# Design review: a nanobody against a DUF2524 domain-containing protein

The target is a DUF2524 domain-containing protein, or possibly one domain of it. The site lies across helices, with an acidic stretch on one side, a pair of arginines on the other and a partly nonpolar patch between them.

Target sequence: MATRQSIDEFIQKSTETLEFANEQFDLSSRQEHYNEEEFSKAQLMLENTVNELEKLKDVANDQQRERLDRARVQIQSLQNQMILGISYDNE

Starting nanobody sequence: QVQLQESGGGLVQAGGSLRLSCTTSGRTSSYNALSWFRQAPGEEREFVGAINTGGDYTDYADSVKGRFTISRDNAKNTFYLQMNSLKTEDTAVYYCAAGSVLDIGDPEQYDYWGQGTQVTVSS

Predicted complex (target, then binder):
């Protein structure tokens, strides 16, 4: 079973990943100081975060799972925005 | 970076309505969530409601569901809190906030805050 502290720590760590990814998406949107490697790193970090989240859900109680599901919505919303922002030949 | 400014607060009678506005400036892609919080004297800051920037999520505190609505006007960089059926317990300073947030009701996750606007509901 996941502890309340371990869920809180995951959320805090994942928020930092979200902040990094938001910055990379903002840079790519404005094409200022765009770094393709950093953008791809952000996408990988978000995907790893979703994978960690899903593993954590396997041992979460109902309240913890609901909290994790709400977090996943925010992560996947940004993932989708990043795909649309760079997806022009792959769609 | 991101600056927020509330407006529209004031005195209103119970049962009445009021609309708050929050104008955002700066880099709008630096946050994924826009939220309203409120704080009555001697109380902790209370979550009121939020909308994400992707447009696919809204949430409200149980105490305001059905009475309050959040909306956005992206062309004006503004989001709103429409408050209907106001009660005296809605009296508070209302703050808008923005941040990169996974725990949407947690004020500690919001990086950018307005200065607040007073809402007073009289009986």
């Amino acid at each position: 079973m996941a502890t309340r502290q371990s869920i809180d720590e995951f959320i805090q760590k994942s928020t930092e990943t979200l902040e990094f990814a938001n910055e990379q998406f903002d840079l790519s949107s404005r094409q200022e100081h765009y770094n393709e490697e950093e953008f791809s790193k952000a996408q990988l970090m978000l995907e790893n975060t979703v994978n960690e989240l899903e593993k954590l859900k396997d041992v979460a109680n109902d309240q913890q799972r609901e909290r994790l599901d709400r977090a996943r919505v925010q992560i996947q919303s940004l993932q989708n925005q990043m795909i649309l922002g760079i997806s022009y030949d792959n769609e | 970076q991101v600056q927020l400014q509330e407006s529209g607060g004031g005195l209103v009678q119970a049962g009445g309505s009021l609309r708050l506005s929050c104008t955002t400036s700066g880099r709008t892609s630096s946050y994924n969530a826009l939220s309203w919080f409120r704080q009555a004297p001697g109380e902790e800051r209370e979550f009121v409601g939020a909308i994400n920037t992707g447009g696919d999520y809204t949430d409200y505190a149980d105490s305001v569901k059905g009475r309050f609505t959040i909306s956005r006007d992206n062309a004006k960089n503004t989001f709103y809190l429409q408050m209907n059926s106001l009660k005296t317990e809605d009296t508070a300073v209302y703050y808008c906030a923005a941040g990169s947030v996974l725990d949407i009701g947690d004020p500690e996750q919001y990086d950018y805050w307005g200065q607040g606007t007073q809402v007073t509901v009289s009986s």

All structures and binding outcomes here are computed, and none has been measured. Residues are numbered sequentially along each chain, without an antibody numbering scheme.

At the start, the binder's CDR1 loop reaches the target's acidic Glu23 and Asp26, while CDR2 meets target Arg70, Val73 and Gln74. CDR3 covers the patch around target Leu18 and extends to Arg67. Each design is compared with the baseline, meaning the best design so far.

## Val101Pro

With Val101Pro in CDR3, predicted binding is much weaker. The valine only grazes target Leu18 and Gln74, yet the proline design cannot be placed reliably on the target. Proline restricts the backbone and removes an amide hydrogen, so it may distort the loop.

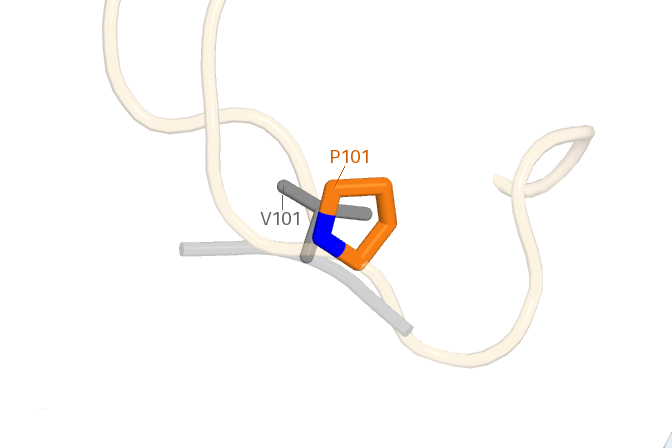
Val101Pro with no target residue near enough to draw, in the close-up colours of gray for the old side chain, orange for the new and blue for the target. Dashes in these pictures mark polar contacts in a single prediction; some don't hold up in repeat predictions, and the text doesn't count them.

## Asp56Arg

Asp56Arg in CDR2 is predicted to weaken binding greatly. The aspartate lightly touches target Ser77, and the arginine design has no dependable bound pose. A long, positive side chain may be a poor fit where a short, acidic one sits.

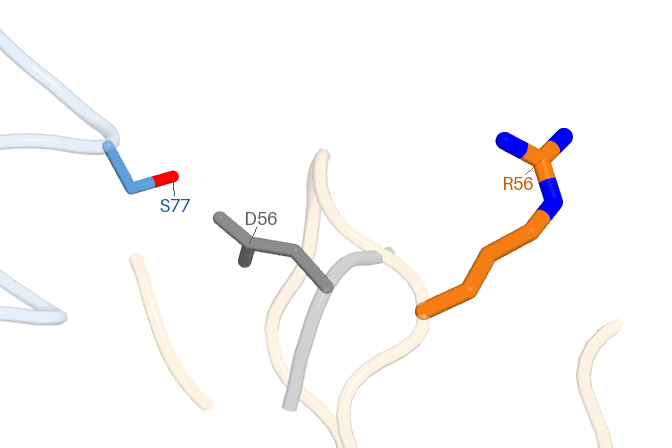
Asp56Arg laid onto the earlier design's pose, with target Ser77.

## Asn32Val and Asp56Ile

Pairing Asn32Val in CDR1 with Asp56Ile in CDR2 makes predicted binding much weaker. Binder Asn32 hydrogen-bonds to target Gln74, and Asp56 lies beside target Ser77. Both become branched, nonpolar residues, and the pose becomes uncertain. This design alone cannot divide the loss between them.

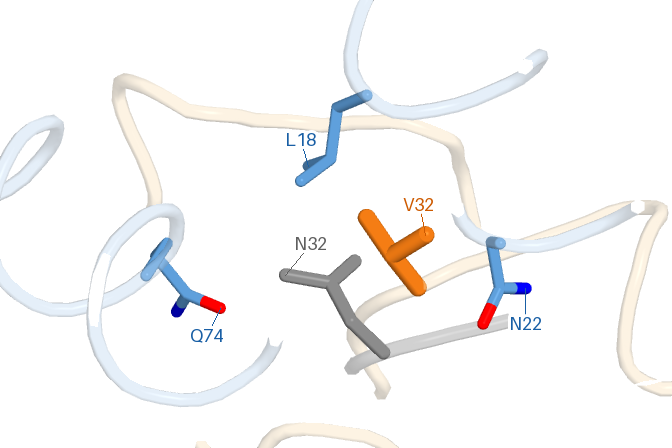
Asn32Val with target Leu18, Asn22 and Gln74.

## Arg27Leu

Arg27Leu in CDR1 leaves predicted binding about the same and is not kept. The arginine forms salt bridges with target Glu23 and Asp26, but also rests against the like-charged Arg30. Leucine makes no lasting contact. Elsewhere, binder Tyr31 gains a hydrogen bond to target Asp89, and Tyr57 settles against target Gln74. These gains and the relief of repulsion may offset the lost bridges.

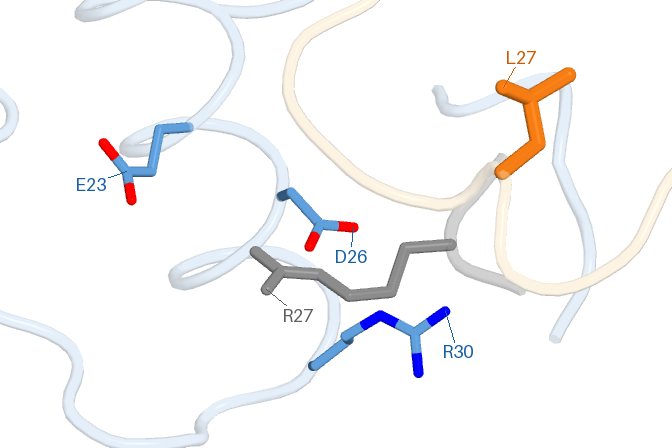
Arg27Leu with target Glu23, Asp26 and Arg30.

## Asp56Ile

On its own, Asp56Ile is predicted to weaken binding. The light contact with target Ser77 gives way to an unreliable pose, as with arginine, suggesting a preference for a short, polar side chain. The loss is smaller than in the paired design, so Asn32Val probably adds a cost there.

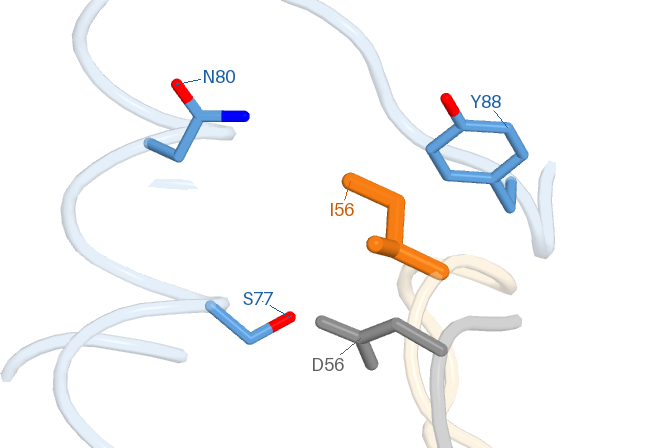
Asp56Ile with target Ser77, Asn80 and Tyr88.

## Ser100Asn

With Ser100Asn in CDR3, predicted binding is stronger, and this design becomes the baseline. Both side chains lie against target Glu19 and hydrogen-bond to Asn22. Binder Ser29 now also makes a backbone hydrogen bond to that asparagine. The longer amide may let CDR1 and CDR3 fit more comfortably around it.

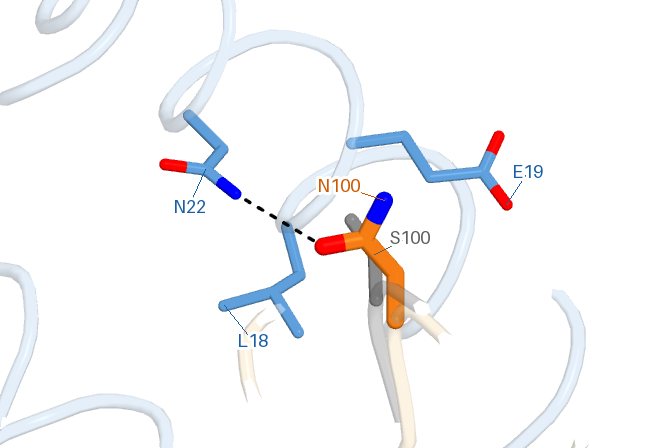
Ser100Asn with target Leu18, Glu19 and Asn22.

## Tyr31Phe

Tyr31Phe in CDR1 makes little difference to predicted binding, so the baseline stands. The residue's backbone hydrogen bond to target Asn22 fades to a slight touch, and binder Ser29 loses its bond to Asn22 and its packing against target Asp26. In possible compensation, binder Asn74 gains a hydrogen bond to the backbone of target Tyr88, and binder Asp111 no longer sits near the like-charged target Glu19.

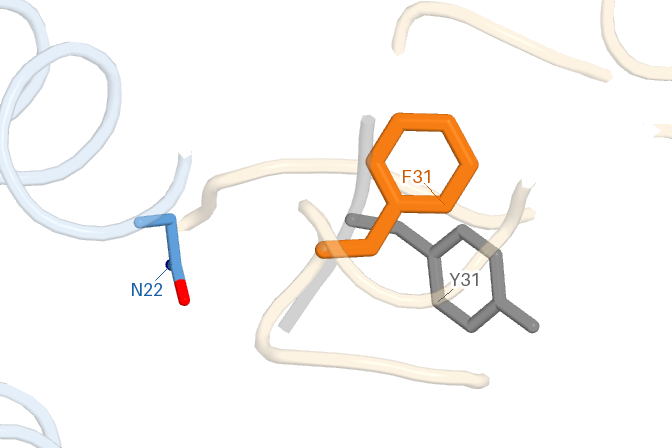
Tyr31Phe with target Asn22.

## Thr53His and Asp56Gln

Together, the CDR2 edits Thr53His and Asp56Gln are predicted to weaken binding sharply. In the baseline, Thr53 brushes target Tyr88 and Asp56 hydrogen-bonds to target Ser77. The edited binder finds no convincing placement. Crowding by histidine or disruption of that bond could be responsible, but neither edit is isolated.

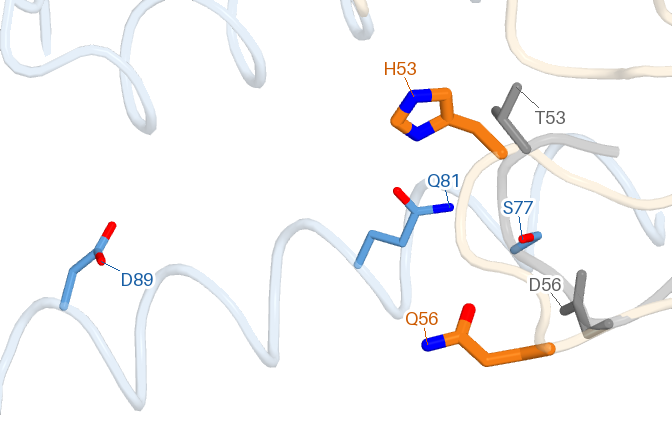
Thr53His and Asp56Gln with target Ser77, Gln81 and Asp89.

## Leu102Arg

Leu102Arg in CDR3 gives far weaker predicted binding. The leucine nestles among target Ile11, Ser14, Thr15, Leu18, Ala71, Gln74 and Ile75, whereas the arginine design has no trustworthy pose. Burying a larger, charged group in this uncharged pocket is probably costly.

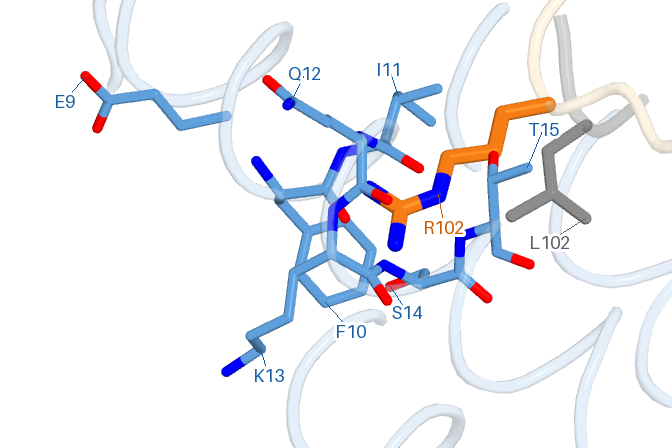
Leu102Arg laid onto the earlier design's pose, with target residues Glu9 through Thr15.

## Asp59Gln

Predicted binding is much weaker with Asp59Gln in CDR2. The aspartate forms a salt bridge with target Arg70, and with glutamine the binder's placement is uncertain. Glutamine can hydrogen-bond but is neutral, which suggests that the negative charge matters here.

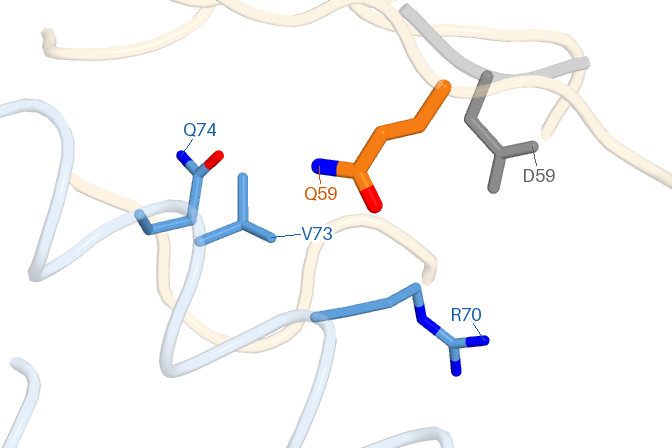
Asp59Gln with target Arg70, Val73 and Gln74.

## Asn32Trp

Asn32Trp in CDR1 is predicted to weaken binding. In this baseline the asparagine only skims target Leu18, Asn22 and Gln74. Tryptophan finds no stable contact, and the pose shifts, perhaps to accommodate its bulk. Binder Arg27 loses its salt bridge to target Glu23, Ser29 its packing against target Asp26, and Asn52 its hydrogen bond to target Gln74.

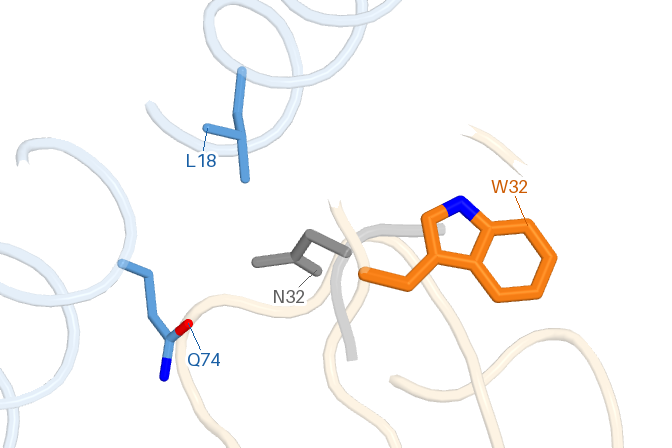
Asn32Trp with target Leu18 and Gln74.

## Val101Pro on the Ser100Asn baseline

Made next to Asn100, Val101Pro again leaves predicted binding much weaker. The valine still has only marginal contact with target Leu18 and Gln74, and proline again yields no reliable pose. The changed neighbour does not make it acceptable.

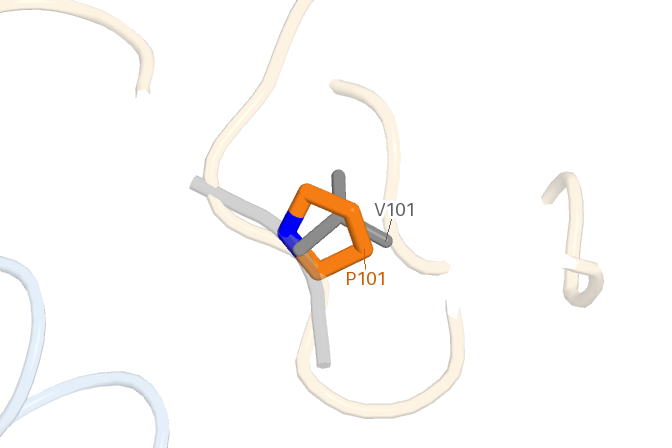
Val101Pro, with no target residue close enough to be shown.

## Val101His

Val101His is predicted to weaken binding severely. The valine's faint contacts with target Leu18 and Gln74 do not explain why the pose becomes uncertain. Histidine lacks proline's backbone restriction, so a reason that fits both edits is that compact, nonpolar valine supports the shape of CDR3.

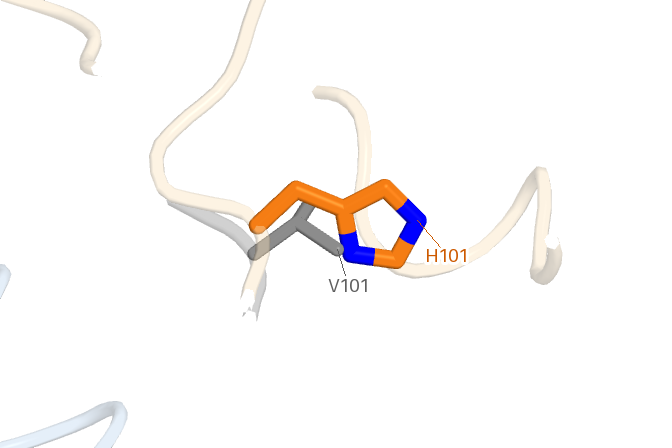
Val101His, with no target residue within drawing distance.

## Ser29Tyr

With Ser29Tyr in CDR1, predicted binding is weaker. Serine makes a backbone hydrogen bond to target Asn22 and rests against Asp26. Tyrosine instead leans on target Glu23, which loses its salt bridge with binder Arg27. The ring may be too large for the loop's close approach to the helix.

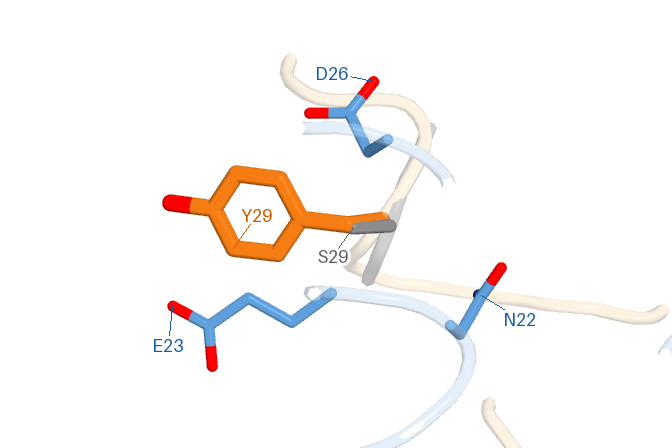
Ser29Tyr with target Asn22, Glu23 and Asp26.

## Gly54Ser and Asp103Tyr

Combining Gly54Ser in CDR2 with Asp103Tyr in CDR3 makes predicted binding far weaker. Gly54 sits just within reach of target Ser77, Gln81 and Tyr88, while Asp103 forms a salt bridge with target Arg67. No dependable pose emerges after the edits. Tyrosine cannot keep the bridge and serine may strain or crowd CDR2, so either could contribute.

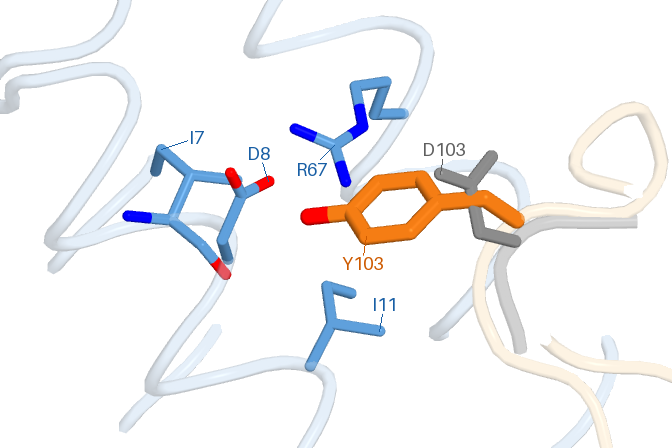
Asp103Tyr laid onto the earlier design's pose, with target Ile7, Asp8, Ile11 and Arg67.

## Gly105Arg and Asp111Lys

Together, the CDR3 edits Gly105Arg and Asp111Lys are predicted to strengthen binding, and both enter the baseline. Where glycine has no lasting contact, Arg105 lies against target Arg70 despite their like charges. Lys111 has no consistent partner in this design, but replaces a negative charge near target Glu19. Binder Asp103 and Asp106 gain salt bridges with target Arg70 and Arg67, respectively. Added packing, less repulsion at Glu19 and the new bridges may all help, and neither edit can be credited alone.

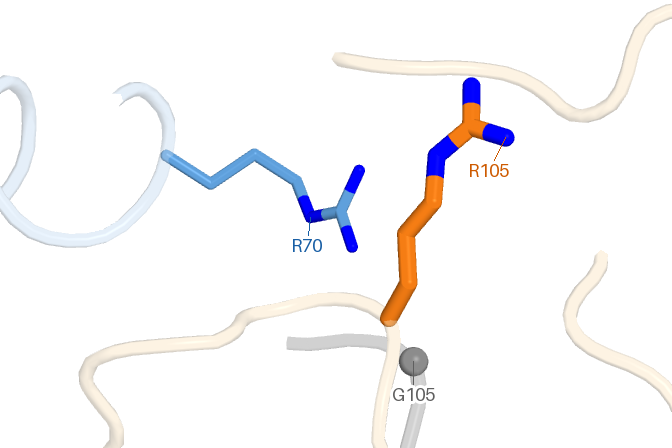
Gly105Arg with target Arg70.

## Asn32Ser

Predicted binding is essentially unchanged by Asn32Ser in CDR1, which is not carried forward. Serine keeps the light contacts with target Leu18 and Asn22, though not Gln74. Binder Arg27 gains a salt bridge with target Asp26, while Asp106 loses its bridge with target Arg67. Set beside the valine and tryptophan designs, this suggests that a small, polar residue suffices here.

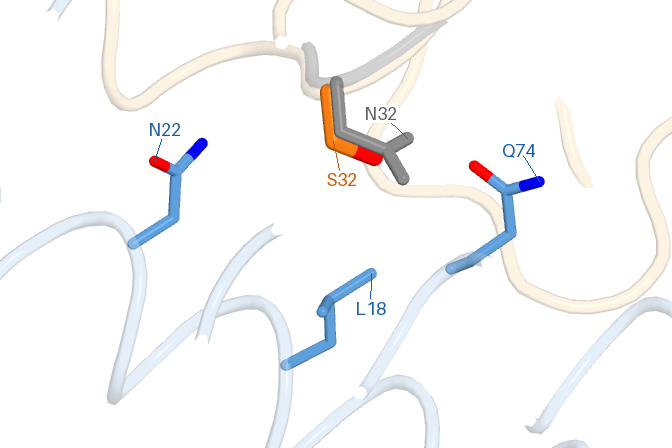
Asn32Ser with target Leu18, Asn22 and Gln74.

## Ala33Val

Ala33Val in CDR1 gives stronger predicted binding and is kept. Alanine has no persistent target contact, and valine only just reaches target Gln74. Around it, binder Leu102 and Ile104 gain packing against that glutamine, and Asp59 gains a salt bridge with target Arg70. The bridges from binder Asp103 to Arg70 and from Asp106 to target Arg67 are lost. Valine may act indirectly, filling space that helps position the loops.

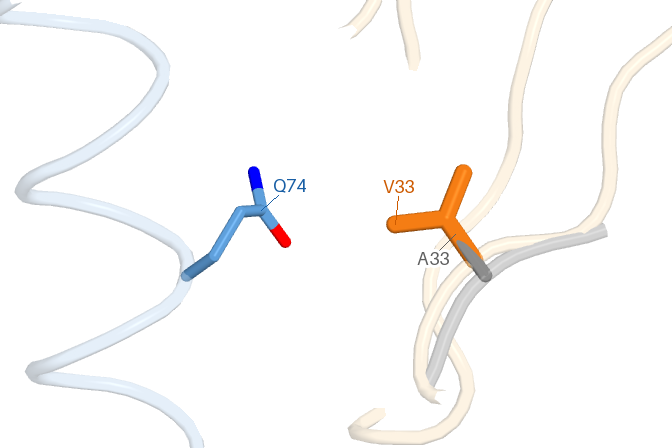
Ala33Val with target Gln74.

## Final design: Ala33Val, Ser100Asn, Gly105Arg and Asp111Lys

The best design carries these four edits. Its predicted binding is much stronger than that of the starting nanobody, and its interface is modelled with confidence. In this complex, binder Lys111 forms a salt bridge with target Glu19. The framework also takes part, with Arg72 pairing with target Asp89 and binder Asn74 meeting target Tyr88.

Final nanobody sequence: QVQLQESGGGLVQAGGSLRLSCTTSGRTSSYNVLSWFRQAPGEEREFVGAINTGGDYTDYADSVKGRFTISRDNAKNTFYLQMNSLKTEDTAVYYCAAGNVLDIRDPEQYKYWGQGTQVTVSS

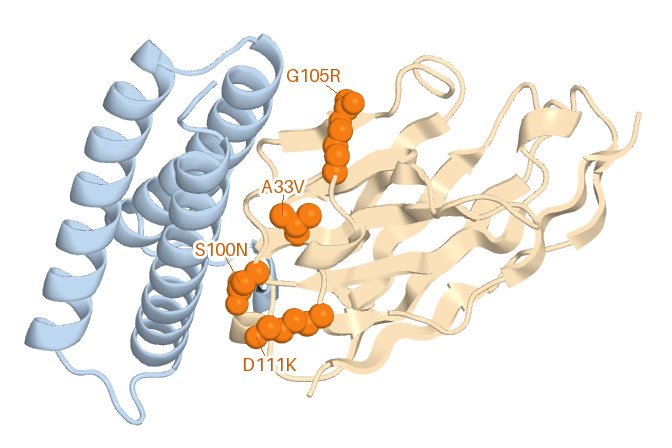
The whole final complex, with the target pale blue, the binder pale orange and the side chains that differ from the start as orange spheres.

## What this target wants from a binder

The predictions favor a nonpolar centre, with binder Leu102 in the pocket around target Leu18, Ala71 and Ile75, Ile104 against target Gln74, and Tyr57 against target Val73. They also favor valines at binder positions 33 and 101, which hardly touch the target and may shape the loops.

Around that centre, they favor acidic residues at binder positions 59 and 103, facing target Arg70 and Arg67, with more direct evidence for 59. Compact hydrogen-bonding residues suit the polar surface: binder Asp56 at target Ser77, and Asn100 and Ser29 at target Asn22. Binder Arg105 and Lys111 are supported only as a pair. Position 32 accepts asparagine or serine, and Arg27 can give way to leucine despite its salt bridges.

The predictions argue against arginine at binder position 102, proline or histidine at 101, large aromatic rings at 29 or 32, and giving up the aspartates at 56 and 59. Sparse contact with this target does not mean that a position is free to change.